The target is a stress-response A/B barrel domain-containing protein from Aspergillaceae.

Target sequence: MQVTHIVLLQFNPDVTPMERQNIANKIKALREECLWPETSKPYIVSIKGGADVSVEGLQNGISHAFVFVFENIEHRDYFVKSDPAHLLLLQGVKSSLAKVQVVDFVDGEVA

Starting nanobody binder, numbered sequentially along the chain: QVQLVESGGGLVQAGASLRLSCAASGSISTIKIQAFGWYRQAPGKQRELVAAIFVSVDFTNYADSVKGRFTISRDRAKNMVYLQMNSLKPEDTAVYYCNFWYVKERKQSLSWGQGTQVTVSS

The two are predicted to dock like this:
Amino acid sequence: MQVTHIVLLQFNPDVTPMERQNIANKIKALREECLWPETSKPYIVSIKGGADVSVEGLQNGISHAFVFVFENIEHRDYFVKSDPAHLLLLQGVKSSLAKVQVVDFVDGEVA
Amino acid sequence: QVQLVESGGGLVQAGASLRLSCAASGSISTIKIQAFGWYRQAPGKQRELVAAIFVSVDFTNYADSVKGRFTISRDRAKNMVYLQMNSLKPEDTAVYYCNFWYVKERKQSLSWGQGTQVTVSS
């Protein structure tokens, strides 16, 4: 079953628009850079994301969202725990982030 | 092409130490290395991170299960990466793989060795 991985983030105020765009580009590049060990091929189904354009005033400081889709839980677990491209990106950007929230779900699993 | 060869695995009793070595060879001068690491895979399990050095950000990462017991290191001159494994437990039994994550001609590449077996008996 596919897993949807949602990352909501807020940049620190000193992160410029150019720096924000560069980080967003690096996040989206993970689709090509994250490779499965046995196949050496990309395993992330899709990455979509960008700046908040909501109108209800309920973003609670979140400025950007990124949505990852994985084919299964095994791929999601490898991404989070082990993938070197992801871990490198996380280490390089975490000082630029004031807030990070993560929620994962499988479509239709609500209980 | 970057080629990786692991060595130093074996059968040991719980509490023992082992030192794994990974020799890198091939077209190393034409690539930009981003990370070196040791991963392990037990039968029926997915390959998991044990320890990695992230060169571009000068950061070393360890899996929680090995912190305080394992140490990753490197010798840049010899293109060697090491994993010192102390206080080994039966749960550490796995095939251990070395990997390099690198950029060649602006494209990401990941190389794995063939693995070395570590077996820890109780």

All structures and effects described here come from computational prediction, and binding has not been measured.

## Mutant 1: position 29

The binder mutation p.Ser29Asp, in CDR1, is predicted to be neutral. Neither serine nor aspartate makes a lasting contact with the target, so the added charge probably lies too far from the interface to matter. The starting design remains the current lead.

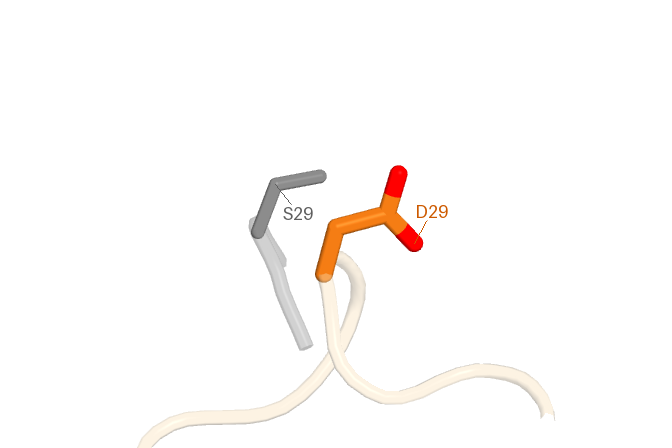
The p.Ser29Asp site, with the old side chain gray and the new one orange; target residues, blue in close-ups, are too distant to appear. Each close-up shows one of several predicted models, with close polar atoms joined by dashes; only those that persist from model to model count as bonds in the text.

## Mutant 2: positions 54 and 59

With p.Phe54Tyr and p.Phe59Ile in CDR2, predicted affinity is much lower, and the pair is discarded. In the current lead, Phe54 rests against target Pro84, Leu87 and Leu88, and Phe59 against target Gln91. The mutant cannot be placed reliably on the target, so its contacts cannot show whether the added hydroxyl or the lost ring is responsible.

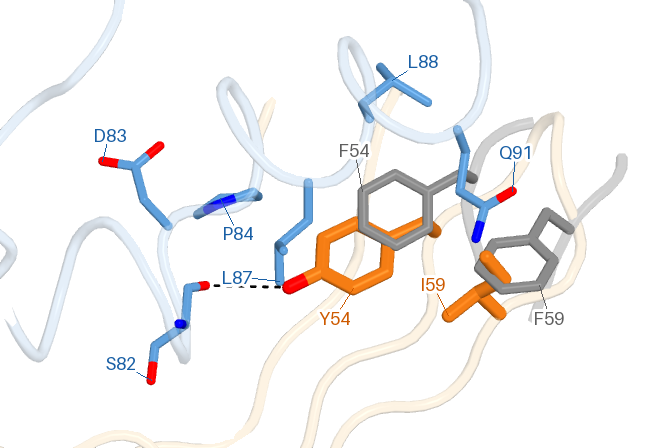
Mutations p.Phe54Tyr and p.Phe59Ile near target Pro84, Leu87, Leu88 and Gln91.

## Mutant 3: position 101

The CDR3 mutant p.Trp101Asp scores far below the current lead and is dropped. Binder Trp101 covers Ala85 and Leu88 on a target helix, whereas the aspartate variant has no dependable binding mode. A small, charged side chain is probably a poor substitute for a ring over this nonpolar patch.

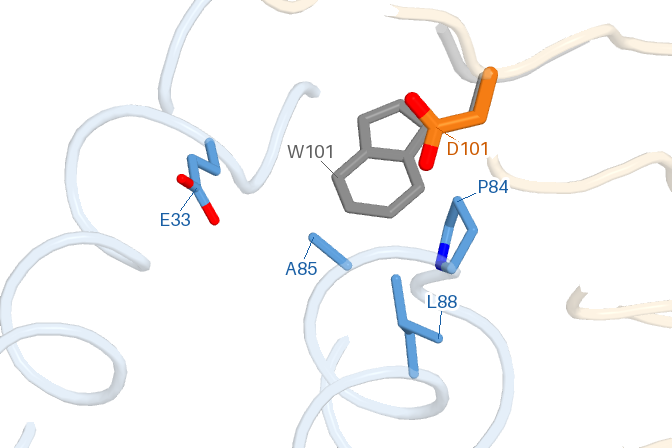
The p.Trp101Asp variant laid onto the earlier design's pose, with target Glu33, Pro84, Ala85 and Leu88.

## Mutant 4: positions 35, 57 and 101

Combining p.Ala35Leu (CDR1), p.Val57Asp (CDR2) and p.Trp101Tyr (CDR3) gives much higher predicted affinity, and this mutant becomes the current lead.

Binder Leu35 reaches target Pro84 and Leu88, where alanine made no stable contact. Tyr101 still covers target Ala85 and Leu88, adds Pro84, and hydrogen-bonds to the backbone of Glu33. Asp57 only grazes target Gln91, giving up valine's packing there and on Leu88. Elsewhere, binder Gln34 meets target Leu88, binder Gln46 meets target Tyr78, and binder Phe54 trades target Pro84 for Gln91. Fuller coverage of the helix and the new hydrogen bond plausibly explain the gain, though no single mutation can be credited.

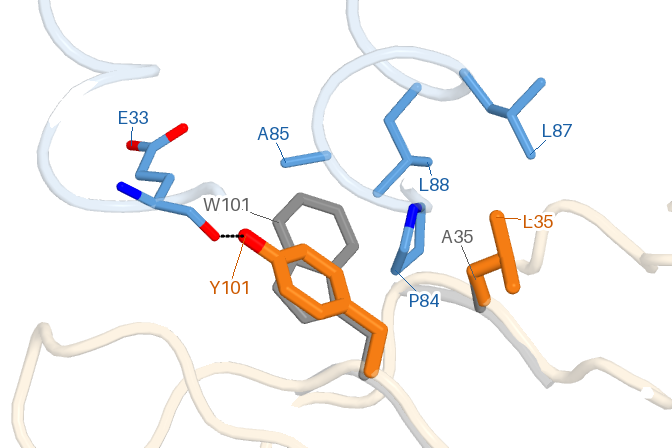
Mutations p.Trp101Tyr and p.Ala35Leu with target Glu33, Pro84, Ala85, Leu87 and Leu88.

## Mutant 5: positions 34 and 108

The mutant carrying p.Gln34Leu (CDR1) and p.Gln108Arg (CDR3) is expected to be a stronger binder, and it becomes the current lead. Leu34 contacts target Leu88 as glutamine did, but offers a nonpolar surface. Arg108 preserves the packing against target Glu33 and adds a salt bridge to it. Both changes look chemically well matched, and either could contribute.

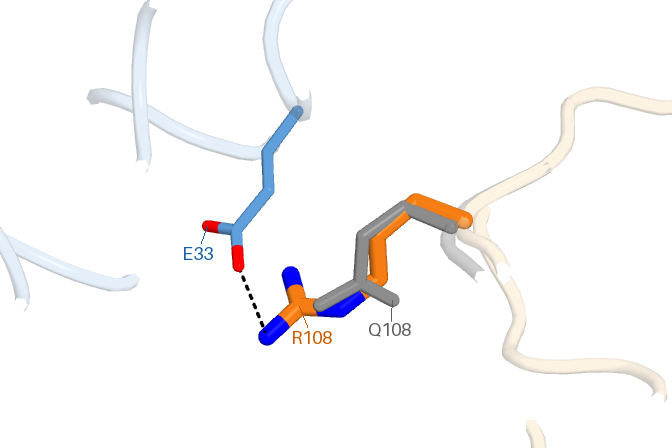
Mutation p.Gln108Arg beside target Glu33.

## Mutant 6: position 104

Predicted affinity is essentially unchanged by p.Lys104Leu in CDR3, which is not retained. Neither residue engages the target consistently, suggesting that extra hydrophobicity brings little without a surface to bury it against.

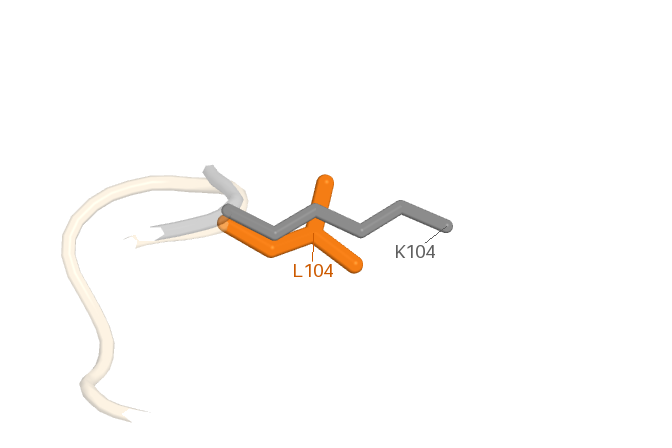
Mutation p.Lys104Leu, with no target residue near enough to draw.

## Mutant 7: positions 59 and 101

Together, p.Phe59His and p.Tyr101Trp are predicted to be deleterious, so the current lead stands. His59 maintains the contact with target Gln91. Trp101 lies against target Glu33, Ala85 and Leu88, but lacks tyrosine's Pro84 contact and its hydrogen bond to the Glu33 backbone. Binder Leu35 also leaves target Leu88. These losses may outweigh new contacts, including a hydrogen bond from binder Gln41 to target Glu38.

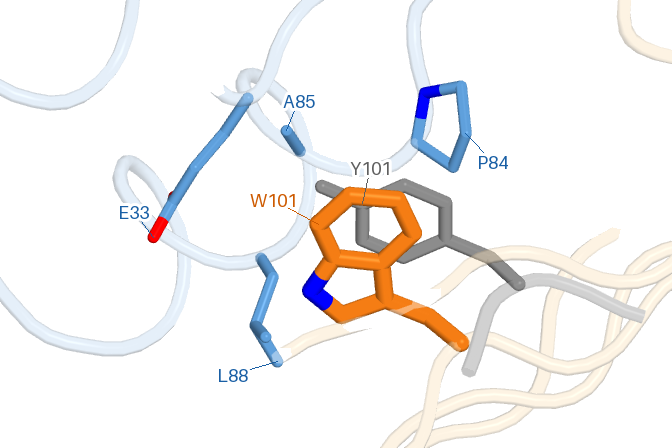
Mutation p.Tyr101Trp with target Glu33, Pro84, Ala85 and Leu88.

## Mutant 8: positions 35 and 59

A binder with p.Leu35Arg and p.Phe59Asn is expected to be much weaker, and neither mutation is kept. Arg35 retains target Pro84 but loses Leu88, while Asn59 only brushes target Gln91, against which phenylalanine packed. Binder Asp57 gains a hydrogen bond to that glutamine. Placing a charge on the nonpolar helix face and removing a ring are both plausible costs.

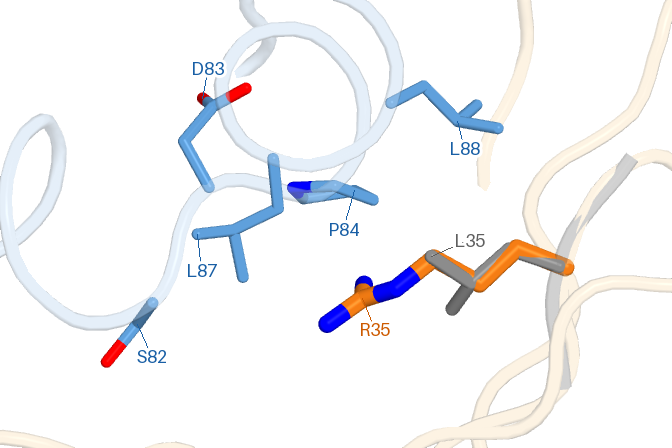
Mutation p.Leu35Arg near target Pro84, Leu87 and Leu88.

## Mutant 9: positions 54 and 59

The combination of p.Phe54Tyr and p.Phe59His scores about level with the current lead, which stays. Tyr54 preserves phenylalanine's contacts with target Leu87, Leu88 and Gln91, and His59 remains on target Gln91. Both sites seem to accept another aromatic ring. By inference, Ile59 is the likelier problem in mutant 2 and Trp101 in mutant 7, although the backgrounds differ.

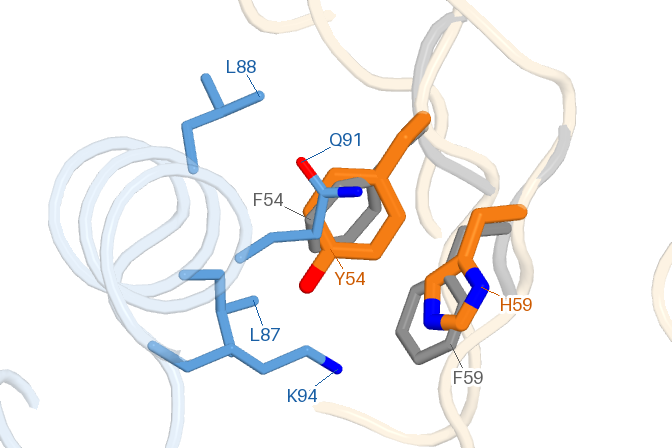
Mutations p.Phe54Tyr and p.Phe59His with target Leu87, Leu88, Gln91 and Lys94.

## Mutant 10: position 35

On its own, p.Leu35Asn lowers predicted affinity and is set aside. Asparagine hydrogen-bonds to the backbone of target Pro84 but forfeits leucine's packing against Pro84 and Leu88. Binder Tyr101 also loses target Leu88. Because asparagine and leucine are similar in size, the result suggests that nonpolar contact is worth more here than a hydrogen bond.

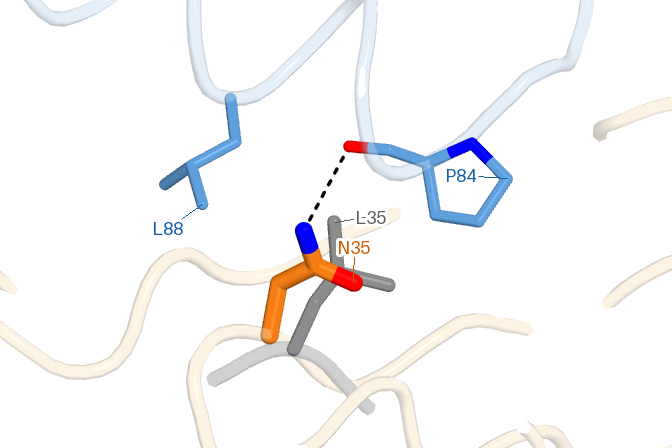
Mutation p.Leu35Asn beside target Pro84 and Leu88.

## Mutant 11: positions 35, 109 and 110

The mutant with p.Leu35Lys in CDR1 and p.Ser109Asn and p.Leu110Ile in CDR3 scores far below the current lead and is discarded. Beforehand, binder Leu35 covers target Pro84 and Leu88, while binder Leu110 rests on the target's own Leu35, which Ser109 skims. No reliable complex emerges for the mutant. A lysine on the nonpolar patch is a reasonable suspect, but the CDR3 mutations may contribute.

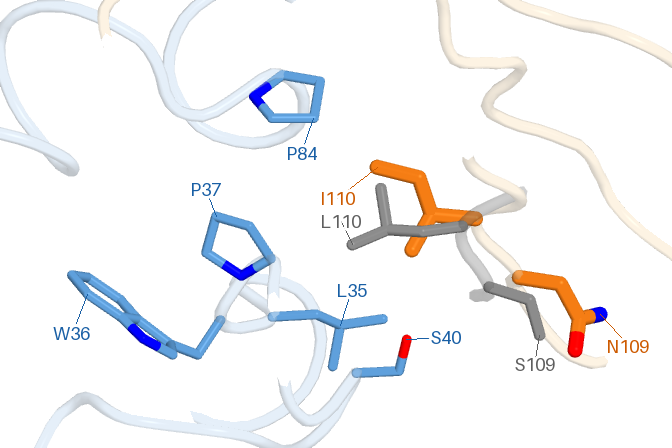
Mutations p.Leu110Ile and p.Ser109Asn laid onto the earlier design's pose, with target Leu35, Trp36, Pro37 and Ser40.

## Mutant 12: positions 54 and 109

Pairing p.Phe54Gln with p.Ser109Pro is predicted to be strongly deleterious, and the current lead is kept. Gln54 reaches target Leu88 and Gln91 but no longer Leu87. Pro109, like serine, hardly meets target Leu35. Binder Gln46 and Tyr101 lose their hydrogen bonds to the target backbone at Glu74 and Glu33, respectively. Reduced helix coverage, a proline-constrained CDR3 or both may unsettle the wider interface.

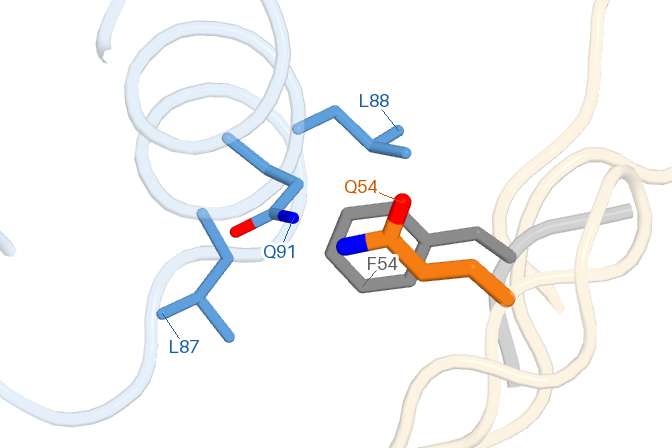
Mutation p.Phe54Gln with target Leu87, Leu88 and Gln91.

## Mutant 13: positions 54 and 101

With p.Phe54Met and p.Tyr101Ser, predicted affinity is lower, and neither is carried forward. Met54 keeps phenylalanine's target partners. Ser101 only just reaches target Pro84 and Leu88, and lacks the Ala85 contact and the bond to the Glu33 backbone. Binder Trp112 also loses its hydrogen bond to the backbone of target Pro37. The contacts point toward the missing tyrosine, although its effect is not isolated.

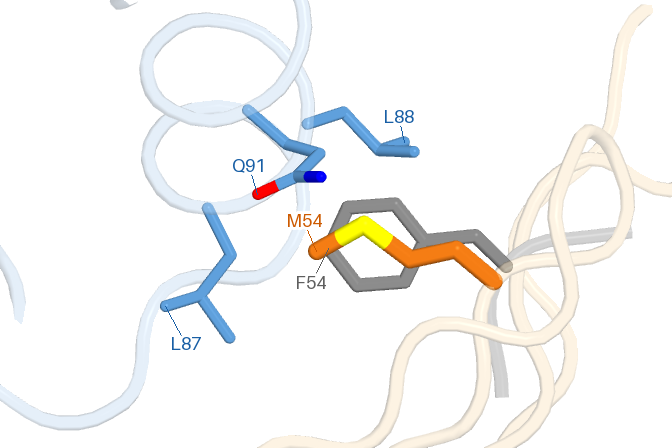
Mutation p.Phe54Met alongside target Leu87, Leu88 and Gln91.

## Mutant 14: positions 34, 35 and 108

Introducing p.Leu34Pro, p.Leu35Phe and p.Arg108Lys is expected to give a weaker binder, leaving the current lead in place. Pro34 still touches target Leu88, but Phe35 holds only target Pro84. Lys108 keeps the salt bridge to target Glu33 without arginine's packing. Binder Tyr101 and Trp112 both lose their hydrogen bonds to the target backbone. With charge and nonpolar character preserved, altered shape is a plausible cause.

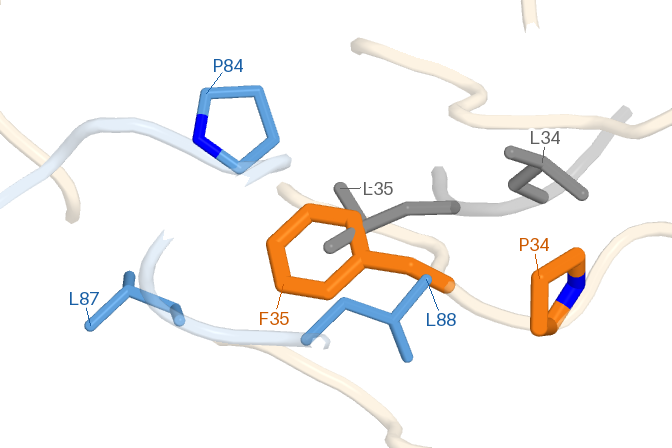
Mutations p.Leu35Phe and p.Leu34Pro near target Pro84, Leu87 and Leu88.

## Mutant 15: position 110

The single CDR3 mutation p.Leu110Gln is predicted to be beneficial and joins the current lead. Glutamine keeps leucine's contact with target Leu35 and adds hydrogen bonds to target Ser40 and the backbone of Trp36. Binder framework residue Arg47 also settles against target Pro37. This target loop offers polar partners that a leucine side chain cannot use, which probably explains the advantage of an amide.

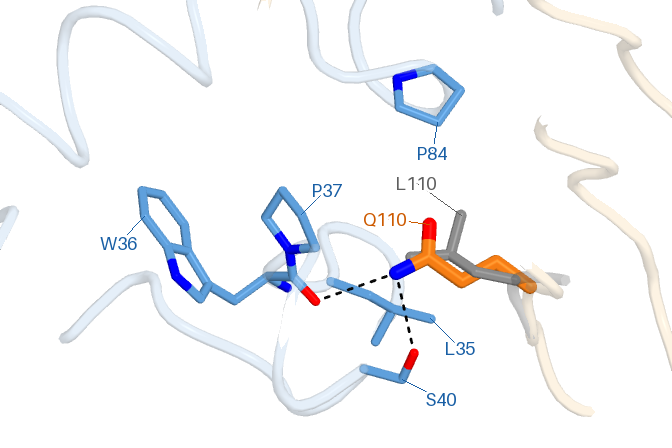
Mutation p.Leu110Gln with target Leu35, Trp36, Pro37 and Ser40.

## Mutant 16: positions 34 and 108

After p.Leu34Ile and p.Arg108Asp, predicted affinity is much lower, and the pair is dropped. Ile34 stays on target Leu88, whereas Asp108 replaces the salt bridge with a negative charge close to target Glu33. Binder Leu35 shifts from target Leu88 to Leu87, and binder Tyr39 and Gln46 lose target Tyr78. Charge repulsion is the likeliest explanation, though an isoleucine effect cannot be excluded.

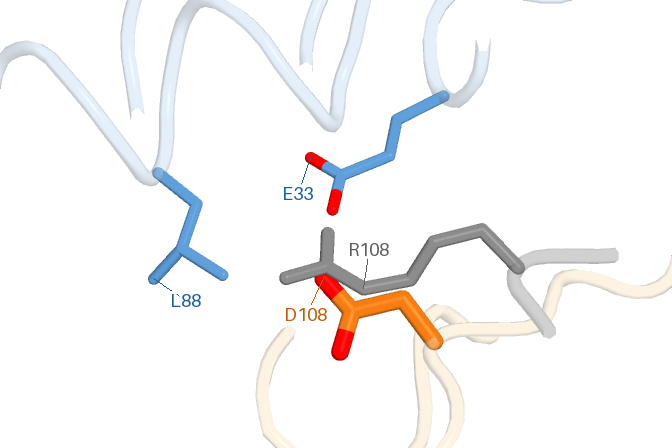
Mutation p.Arg108Asp with target Glu33 and Leu88.

## Mutant 17: position 35

The p.Leu35Pro mutant scores far below the current lead and is not kept. Leucine sits against target Pro84 and Leu88, while the proline variant has no trustworthy placement on the target. Proline has less reach, restricts the backbone and lacks an amide hydrogen, so it may both remove packing and distort the binder locally.

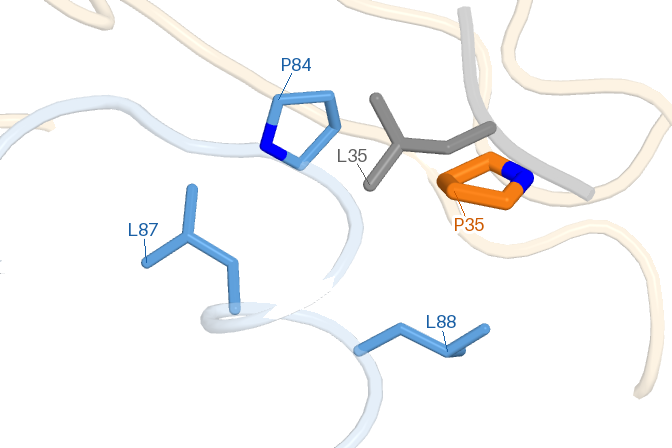
Mutation p.Leu35Pro beside target Pro84, Leu87 and Leu88.

## Mutant 18: positions 54 and 108

Mutations p.Phe54Leu and p.Arg108Ser together are expected to make a much weaker binder, and neither is adopted. Leu54 retains target Leu87, Leu88 and Gln91. Ser108 touches and hydrogen-bonds to target Glu33 but cannot form a salt bridge. Binder Gln110 also loses its bonds to target Trp36 and Ser40. Poorer anchoring of CDR3 may be responsible, as may the loss of the ring at binder position 54.

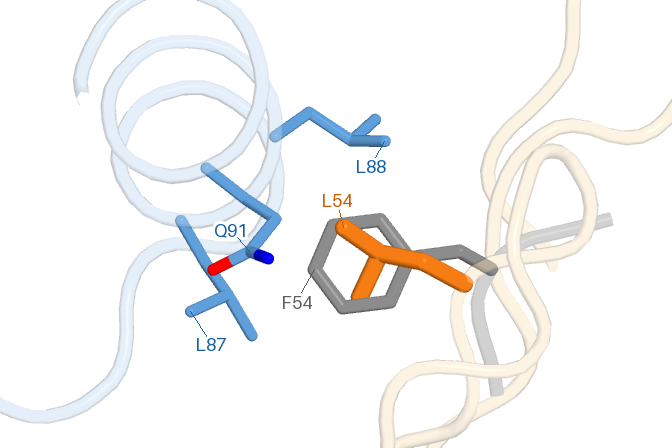
Mutation p.Phe54Leu with target Leu87, Leu88 and Gln91.

## Final design and target preferences

The best design overall is mutant 15, which carries p.Gln34Leu, p.Ala35Leu, p.Val57Asp, p.Trp101Tyr, p.Gln108Arg and p.Leu110Gln. Its predicted affinity is far higher than that of the starting design, and its interface is modelled with confidence.

Final sequence: QVQLVESGGGLVQAGASLRLSCAASGSISTIKILLFGWYRQAPGKQRELVAAIFVSDDFTNYADSVKGRFTISRDRAKNMVYLQMNSLKPEDTAVYYCNFYYVKERKRSQSWGQGTQVTVSS

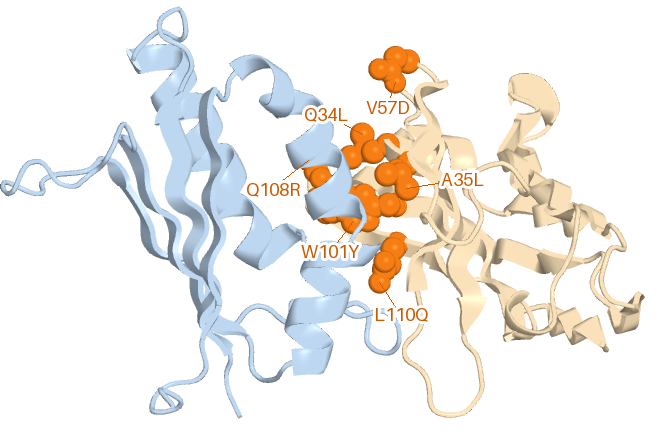
The final complex, with the target pale blue, the binder pale orange and side chains that differ from the start as orange spheres.

The predictions favor nonpolar coverage of the target helix at Pro84, Ala85, Leu87 and Leu88. Leucine is preferred at binder position 35, with Leu34 alongside. Tyrosine at binder position 101 covers this patch while bonding to the backbone of target Glu33. Aromatic rings at binder positions 54 and 59 extend the coverage to target Gln91, either as phenylalanines or as a tyrosine and histidine pair.

Beside this patch, the predictions favor polar partners: arginine at binder position 108 for target Glu33, and glutamine at 110 for target Ser40 and the Trp36 backbone. Only the glutamine's benefit is isolated by a single mutation from its starting residue. The unmutated framework completes the interface, with Tyr39 and Leu49 at target Ser82, Gln46 at target Glu74 and Tyr78, and Arg47 and Trp112 at target Pro37.

Single mutations argue against asparagine or proline at binder position 35 and aspartate at 101. With less certainty, combined mutations disfavor charged or bulkier residues at 35, loss of the ring at 54, 59 or 101, and loss of the positive charge at 108. Changes away from the interface, at binder positions 29 and 104, bring no predicted gain.